# Substitutions in a minibinder against a Methyloversatilis response regulator

The target, a DNA-binding response regulator from Methyloversatilis, or possibly one domain of it: MEKGAHRTRRPLLLVIEPDFMVRRTIALVARDLDIADVHETSGSDAAASLLATASYDGVLVCIDDRGYALIEQLRSGRTLCSARTPLAVTMSSCGVEDVQRLRDLGIDHVLLRPFKVKAVLQALQMLSRARVDNAV

The starting design, a 73-residue minibinder: MSEAQEAYRRYLEDGDPEAERQLALRAFRLLAQSLREDLGMSDEDVREILAEKLEDLGGEDDEEFELEEVLAR

Predicted structure:
Amino acid sequence: MEKGAHRTRRPLLLVIEPDFMVRRTIALVARDLDIADVHETSGSDAAASLLATASYDGVLVCIDDRGYALIEQLRSGRTLCSARTPLAVTMSSCGVEDVQRLRDLGIDHVLLRPFKVKAVLQALQMLSRARVDNAV
Amino acid sequence: MSEAQEAYRRYLEDGDPEAERQLALRAFRLLAQSLREDLGMSDEDVREILAEKLEDLGGEDDEEFELEEVLAR
């Protein structure tokens, strides 16, 4: 019955999204579906401050607002998050150079604007996925 | 477990397209409710914002929602 549905503490996600309506929608969906608790912020600078004071189970980063620098900080272990913390990114456009850079940084979930609620659900699933242990 | 949480499980486990549609519709309804209740916006302003956001968050062509569907309780 509960195989794969582990009864751990609810994941805590950081959602960095400048568009208030998009950001609010993501947070509302995550909370309503009991997927995760969400901290919201509008930009990478404010996010850096939050990352200095809390550890997150997943982070949604907006590349358009200096997100690459933040991802590099996360991957280098210079935050309270694990260097392997699940990361998803949003971006307005994705060229060949972006694909390579995102791959090098260990990002394999990208939401290109405009993105559907389907993409939000997929990102939330990826970001909130905890490794299933034998027992909790 | 709510009906929405069950739809989410069916979406994740089975890829159920009806569950996917219901979850997307629910997301827009939650936004509409938050704009009205948390931000105190008028019905007219919510309608205008949602019309724009349905296009933005709708993404590709294979999911369409009528504004009245979203605004219905």

The site is mostly helical. One stretch of the target, F20 to I35, offers hydrophobic side chains such as M21, L28 and L33 alongside charged R24 and D32. A second, P114 to Q125, sets V117 and L121 among lysines and glutamines. The binder meets them with three helices. Every structure and every change in binding described here is computed, not measured.

## 1. S34I and I49L

Binder S34, in helix 2, hydrogen-bonds to target R24, and I49, in helix 3, rests against target M21. The predicted outcome of S34I with I49L is a loss of binding, so the starting design stays.

The candidate cannot be placed reliably on the target. Isoleucine lacks serine's hydrogen-bonding hydroxyl, which may matter, but either substitution could be responsible.

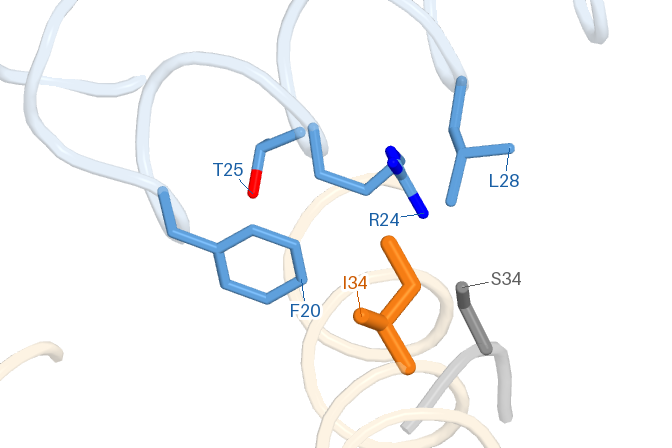
S34I near target F20, R24, T25 and L28, with the old side chain in gray, the new in orange and target residues in blue. Only one of the repeated predictions is pictured each time, with dashes for its possible hydrogen bonds; the text follows the consensus of the predictions, so the two can differ.

## 2. S34H and K53F

Binder S34 bonds to target R24, while K53, in helix 3, forms a salt bridge with target D19 and touches M21. With S34H and K53F in place, the binder is predicted to bind far better, and this becomes the best design so far.

H34 keeps the hydrogen bond and adds packing against target R24 and L28. F53 gives up the salt bridge and covers target M21 and V22. Nearby, binder L57 moves from target V22 and V117 to F115 and K116. Both rings probably bury more surface, though their contributions cannot be separated.

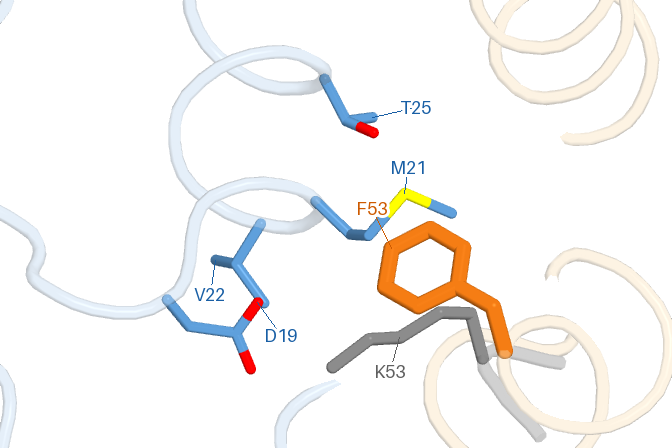
K53F beside target D19, M21, V22 and T25.

## 3. F53W, D56M and E60W

Binder F53 covers target M21 and V22, D56 grazes target F115 and K116, and loop residue E60 has no steady partner. When it comes to these substitutions, modelled binding gets worse, and none is kept.

W53 additionally reaches target T25, M56 only brushes P114, and W60 finds no lasting contact. Binder Y8 and Y11 both lose target L121, and binder L31 loses R24. The added bulk may unsettle packing elsewhere.

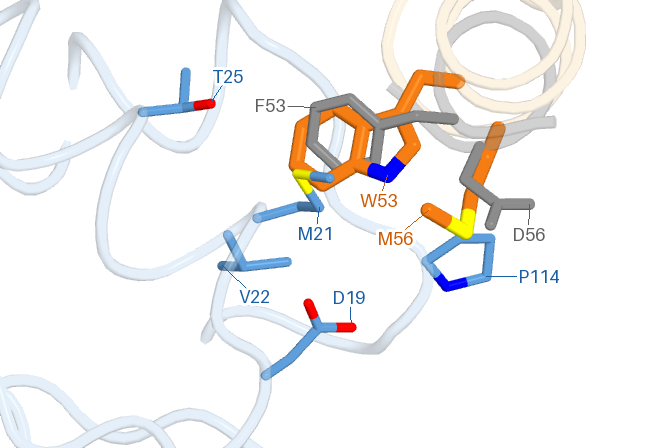
F53W and D56M with target D19, M21, V22, T25 and P114.

## 4. A27Y and L30F

In helix 2, binder A27 lightly touches target T25 and V29, and L30 lies against target L28 and D32. The computed outcome of A27Y with L30F is a large loss of binding, and the pair is dropped.

No dependable complex emerges. A likely explanation is that this closely fitting helix face lacks room for one or both rings.

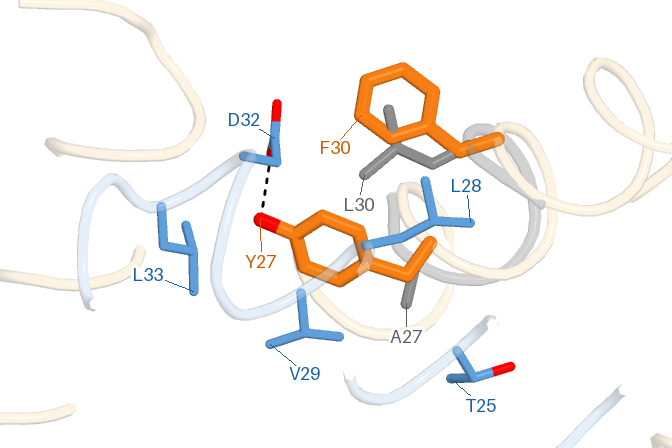
A27Y and L30F with target T25, L28, V29, D32 and L33.

## 5. I49V, F53Y and L57I

Along binder helix 3, I49 meets target M21, F53 meets M21 and V22, and L57 meets F115 and K116. With all three replaced, the binder is expected to bind about the same, and the best design so far stands.

V49 and Y53 retain target M21, and Y53 trades V22 for a hydrogen bond to T25. I57 makes only faint contact, while binder A27 gains target V117. Small gains and losses may cancel.

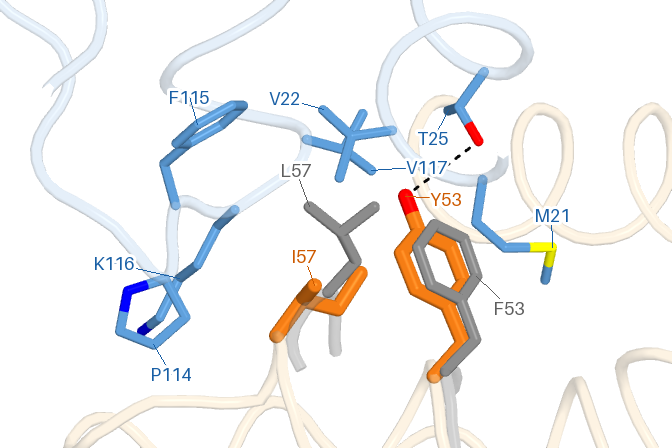
F53Y and L57I with target M21, V22, T25 and P114 to V117.

## 6. R26K, F53M and L57D

Binder R26, in helix 2, packs and forms a salt bridge with target D32. F53 covers target M21 and V22, and L57 lies on F115 and K116. For this candidate, predicted binding stays about where it was, and nothing is carried forward.

K26 preserves the salt bridge, D57 touches target K116, and M53 has no steady contact. Binder Q5 gains a hydrogen bond to the backbone of target L33, while several packing contacts disappear. The contacts do not readily explain why this costs so little.

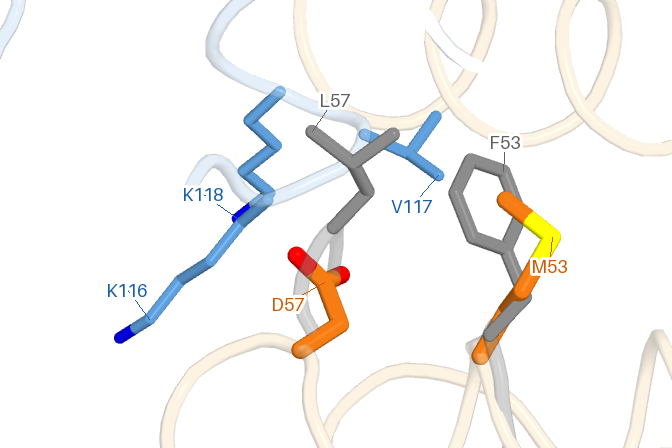
L57D and F53M with target K116, V117 and K118, the old binder laid onto the new pose.

## 7. R26K and L35I

Binder R26 pairs with target D32, and L35, further along helix 2, rests on target M21. The predicted outcome of R26K with L35I is a large loss of binding, and both are discarded.

The binder's placement becomes uncertain. Since candidate 6 tolerates R26K, suspicion falls on L35I, whose branching near the backbone may suit this helix poorly. It is not tested alone, however.

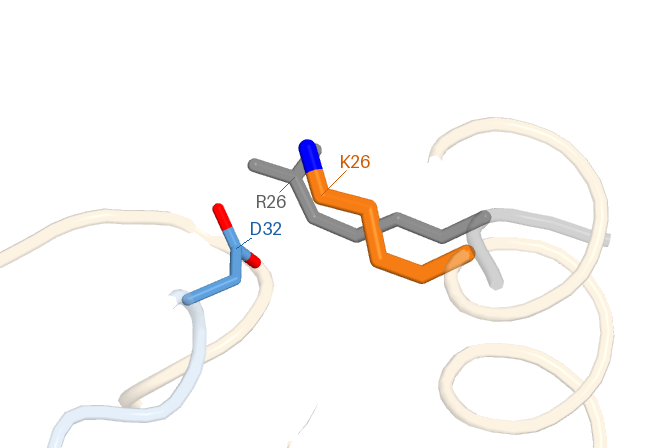
R26K beside target D32.

## 8. Y8H, L31W and L50F

Binder Y8, in helix 1, spans target L33, I35 and L121. L31, in helix 2, contacts target M21, R24 and L28, and L50, in helix 3, grazes M21. With these substitutions in place, the binder is predicted to bind far worse, and the candidate is set aside.

There is no trustworthy pose to inspect. Histidine may cover the hydrophobic patch less well, or the larger rings may crowd the interface.

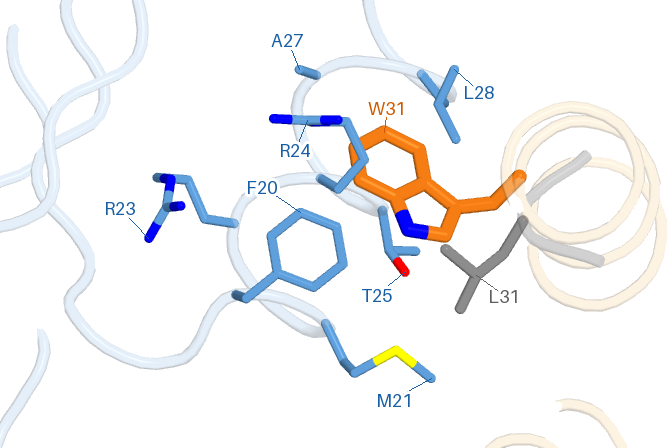
L31W among target F20, M21, R24, T25 and L28, the variant laid onto the earlier design's pose.

## 9. L12E and R26F

Binder L12, in helix 1, leans on target Q125, and R26 pairs with target D32. When it comes to L12E with R26F, computed binding gets far worse, so neither is kept.

E12 hardly reaches target Q125. F26 lies against target D32 and L33 but cannot form a salt bridge. Leaving that aspartate without its positive partner plausibly adds to the cost of weaker packing in helix 1.

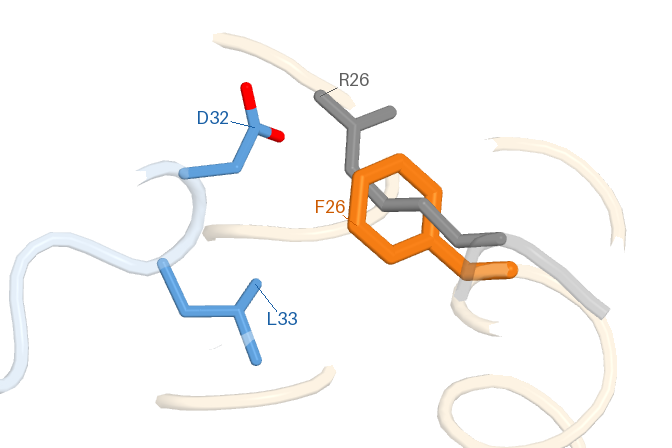
R26F beside target D32 and L33.

## 10. Q5M, L30H and F53D

Binder Q5, in helix 1, touches target L33, while L30 meets target L28 and D32, and F53 covers M21 and V22. The modelled outcome is a large loss of binding, and the best design so far is unchanged.

No reliable arrangement is found. Burying polar histidine and charged aspartate against largely nonpolar surface could be costly, though no single substitution can be blamed.

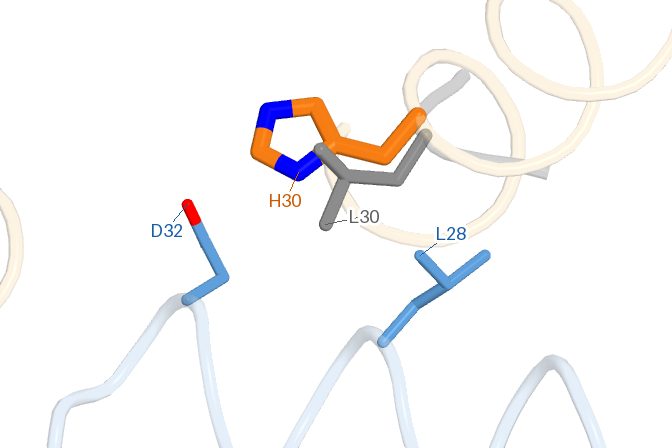
L30H near target L28 and D32, the variant laid onto the earlier design's pose.

## 11. L12R and R26K

Binder L12 contacts target Q125, and R26 bridges to target D32. With L12R and R26K in place, the binder is expected to bind worse, and both are dropped.

Each new side chain only skims its partner. Binder E20 gains a salt bridge to target K118, but L57 loses target F115 and K116. Lysine holds the D32 bridge in candidate 6 and loses it here, suggesting that the longer arginine is more dependable.

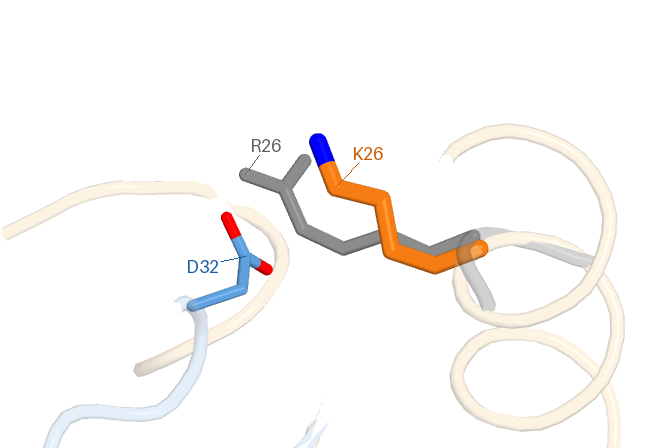
R26K next to target D32.

## 12. A24V and L57N

Binder A24, in helix 2, touches target V117, and L57 lies on target loop residues F115 and K116. As for A24V with L57N, predicted binding gets better, making this the best design so far.

V24 reaches target K118 as well as V117, and the backbone of N57 hydrogen-bonds to that of V117. Binder Y8 and L31 lose some packing. A closer fit around V117 may outweigh this, although the backbone bond does not require asparagine: leucine makes it in the starting design.

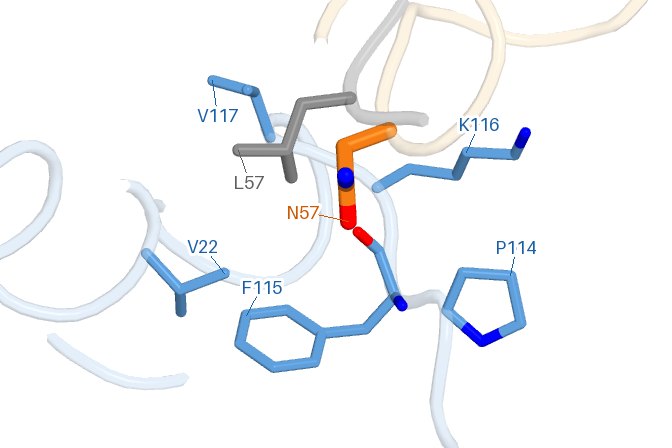
L57N with target V22 and P114 to V117.

## 13. R26E and L35I

Binder R26 still pairs with target D32, and L35 sits on target M21. The computed outcome of R26E with L35I is a large loss of binding, and neither goes forward.

The complex is too uncertain to assign contacts. Glutamate would be expected to repel target D32, but L35I also appears in candidate 7, so charge reversal may not be the whole cause.

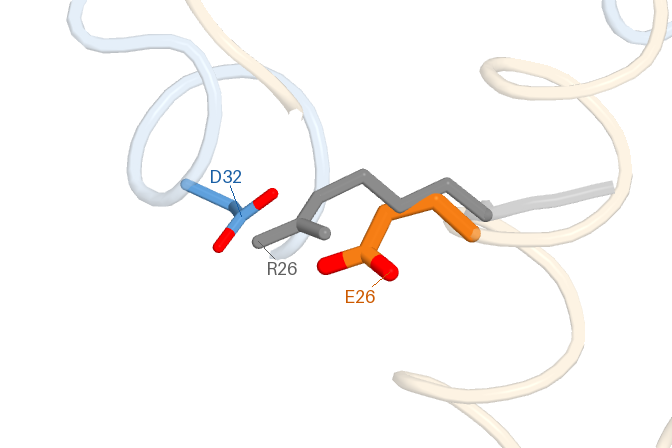
R26E beside target D32.

## 14. Y11F and F28Q

Binder Y11, in helix 1, touches target L121, and F28, in helix 2, touches target V117. With Y11F and F28Q in place, the binder is predicted to bind better, and both join the best design so far.

F11 contacts target K118, L121 and Q122, while Q28 has no steady partner. Binder Q5 and Y8 gain hydrogen bonds to the target backbone at L33 and L121, respectively, and Y8 regains its L121 packing. Helix 1 seems to seat more closely, which either substitution could allow.

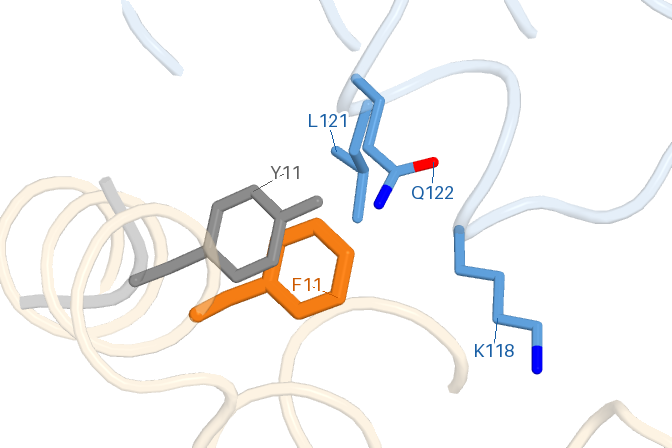
Y11F with target K118, L121 and Q122.

## 15. Q28H, L50V and E60A

Binder Q28 and L50 make no steady target contact, and E60 only brushes target K116. When it comes to this trio, modelled binding gets better, and all three are carried forward.

H28 grazes target V117, while V50 and A60 have no lasting contact. Binder L30 gains target V29 and F53 gains T25, while binder A27 loses V117. The substituted residues' own contacts do not explain the gain, which may reflect a small shift in seating.

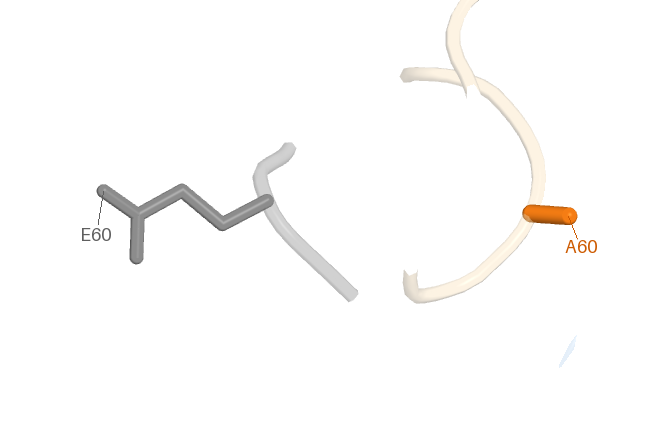
E60A, the old binder laid onto the new pose, with no target residue close enough to draw.

## 16. Q5K, F11L and E20A

Binder Q5 touches target L33 and bonds to its backbone. F11 meets target K118, L121 and Q122, and E20, in helix 2, rests on K118. The predicted outcome is no real change in binding, so the best design so far stays.

K5 exchanges the hydrogen bond for a salt bridge with target D34. L11 keeps only target L121, and A20 still touches K118. The new charge pair may offset the reduced packing.

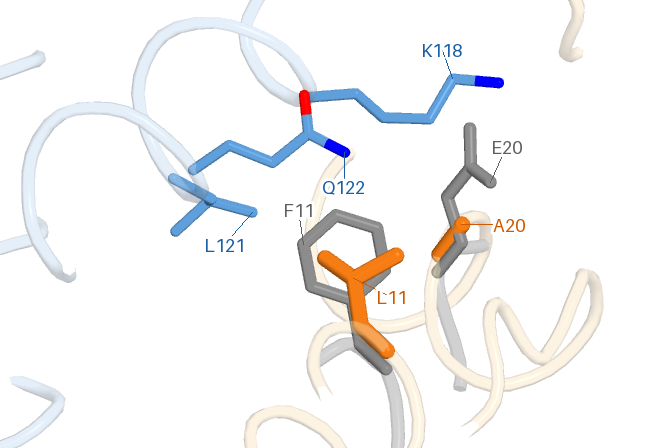
F11L and E20A with target K118, L121 and Q122.

## 17. L12F and L31Y

Binder L12 rests on target Q125, and L31 now only skims target M21, T25 and L28. With L12F and L31Y in place, the binder is expected to bind worse, and the pair is set aside.

F12 spreads over target L121, Q122 and Q125, and Y31 reaches F20 and M21. However, binder Y8 loses its L121 packing and its hydrogen bonds to the target backbone at L121 and Q125. The larger rings may displace more useful contacts than they add.

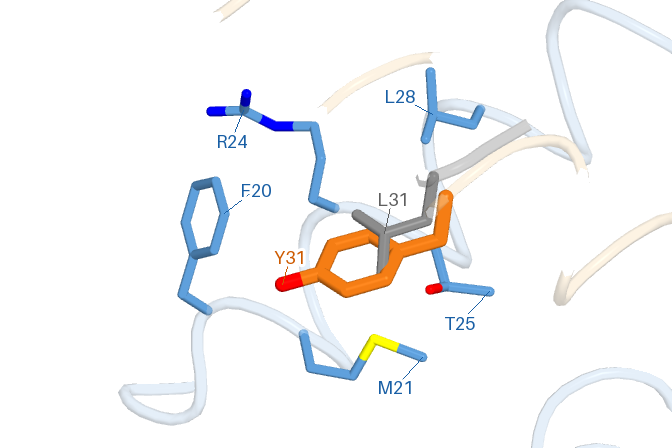
L31Y among target F20, M21, R24, T25 and L28.

## 18. A4D and A27V

Binder A4, in helix 1, grazes target L33, and A27 lightly touches target T25, V29 and V117. For A4D with A27V, computed binding gets worse, and neither is kept.

V27 fits against target V29 and V117, but D4 lands near the like charge of target D32. Repulsion is a plausible cause, though a cost from valine cannot be excluded.

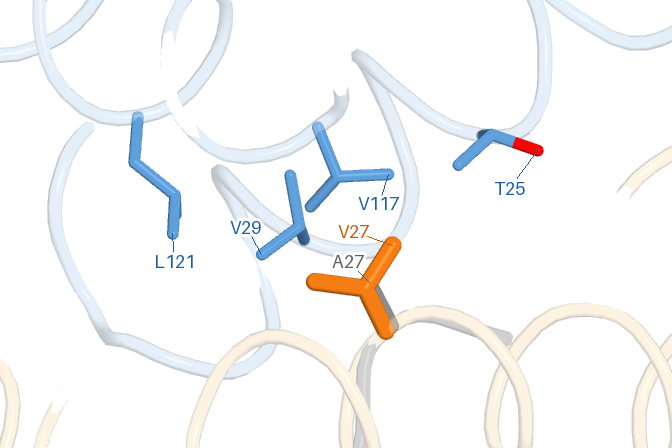
A27V with target T25, V29, V117 and L121.

## The resulting design

The best design overall is candidate 15: MSEAQEAYRRFLEDGDPEAERQLVLRAHRLLAQHLREDLGMSDEDVREIVAEFLEDNGGADDEEFELEEVLAR

Relative to the start, it carries Y11F, A24V, F28H, S34H, L50V, K53F, L57N and E60A. It is predicted to bind far better, with a confidently modelled interface.

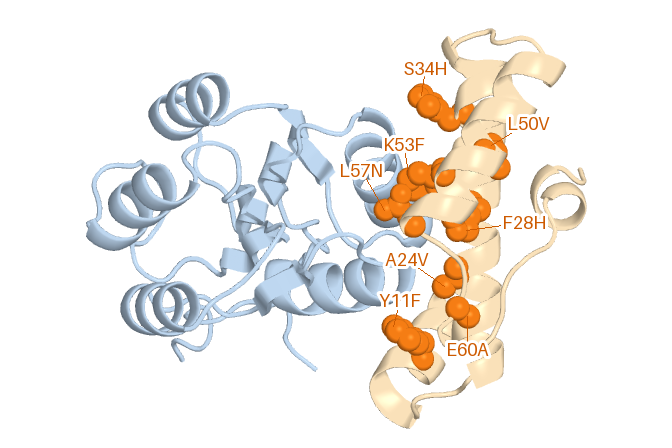
The whole final complex, target in pale blue and binder in pale orange, with side chains that differ from the start as orange spheres.

## What the predictions favor

In binder helix 1, the predictions favor aromatic Y8 and F11 over target L121, leucine at 12 against target Q125, and hydrogen bonds from Q5 and Y8 to the target backbone.

In helix 2, they favor aliphatic side chains: L23 on target L33 and L121, V24 on V117, L30 on L28 and V29, L35 on M21, and L39 on F20. Arginine at 26 supplies the positive partner for target D32, and histidine at 34 both packs against and hydrogen-bonds to target R24.

Helix 3 appears more tolerant. The favored version sets hydrophobic I49 and F53 on target M21, with N57 bonding to the backbone of target F115 in the final model.

Because substitutions come in groups, the cautions are inferences. The predictions favor avoiding acidic residues near target D32, charge at binder position 12, isoleucine at 35, and rings at 27, 30 and 31. Extra bulk appears unhelpful wherever it pulls binder Y8 away from target L121.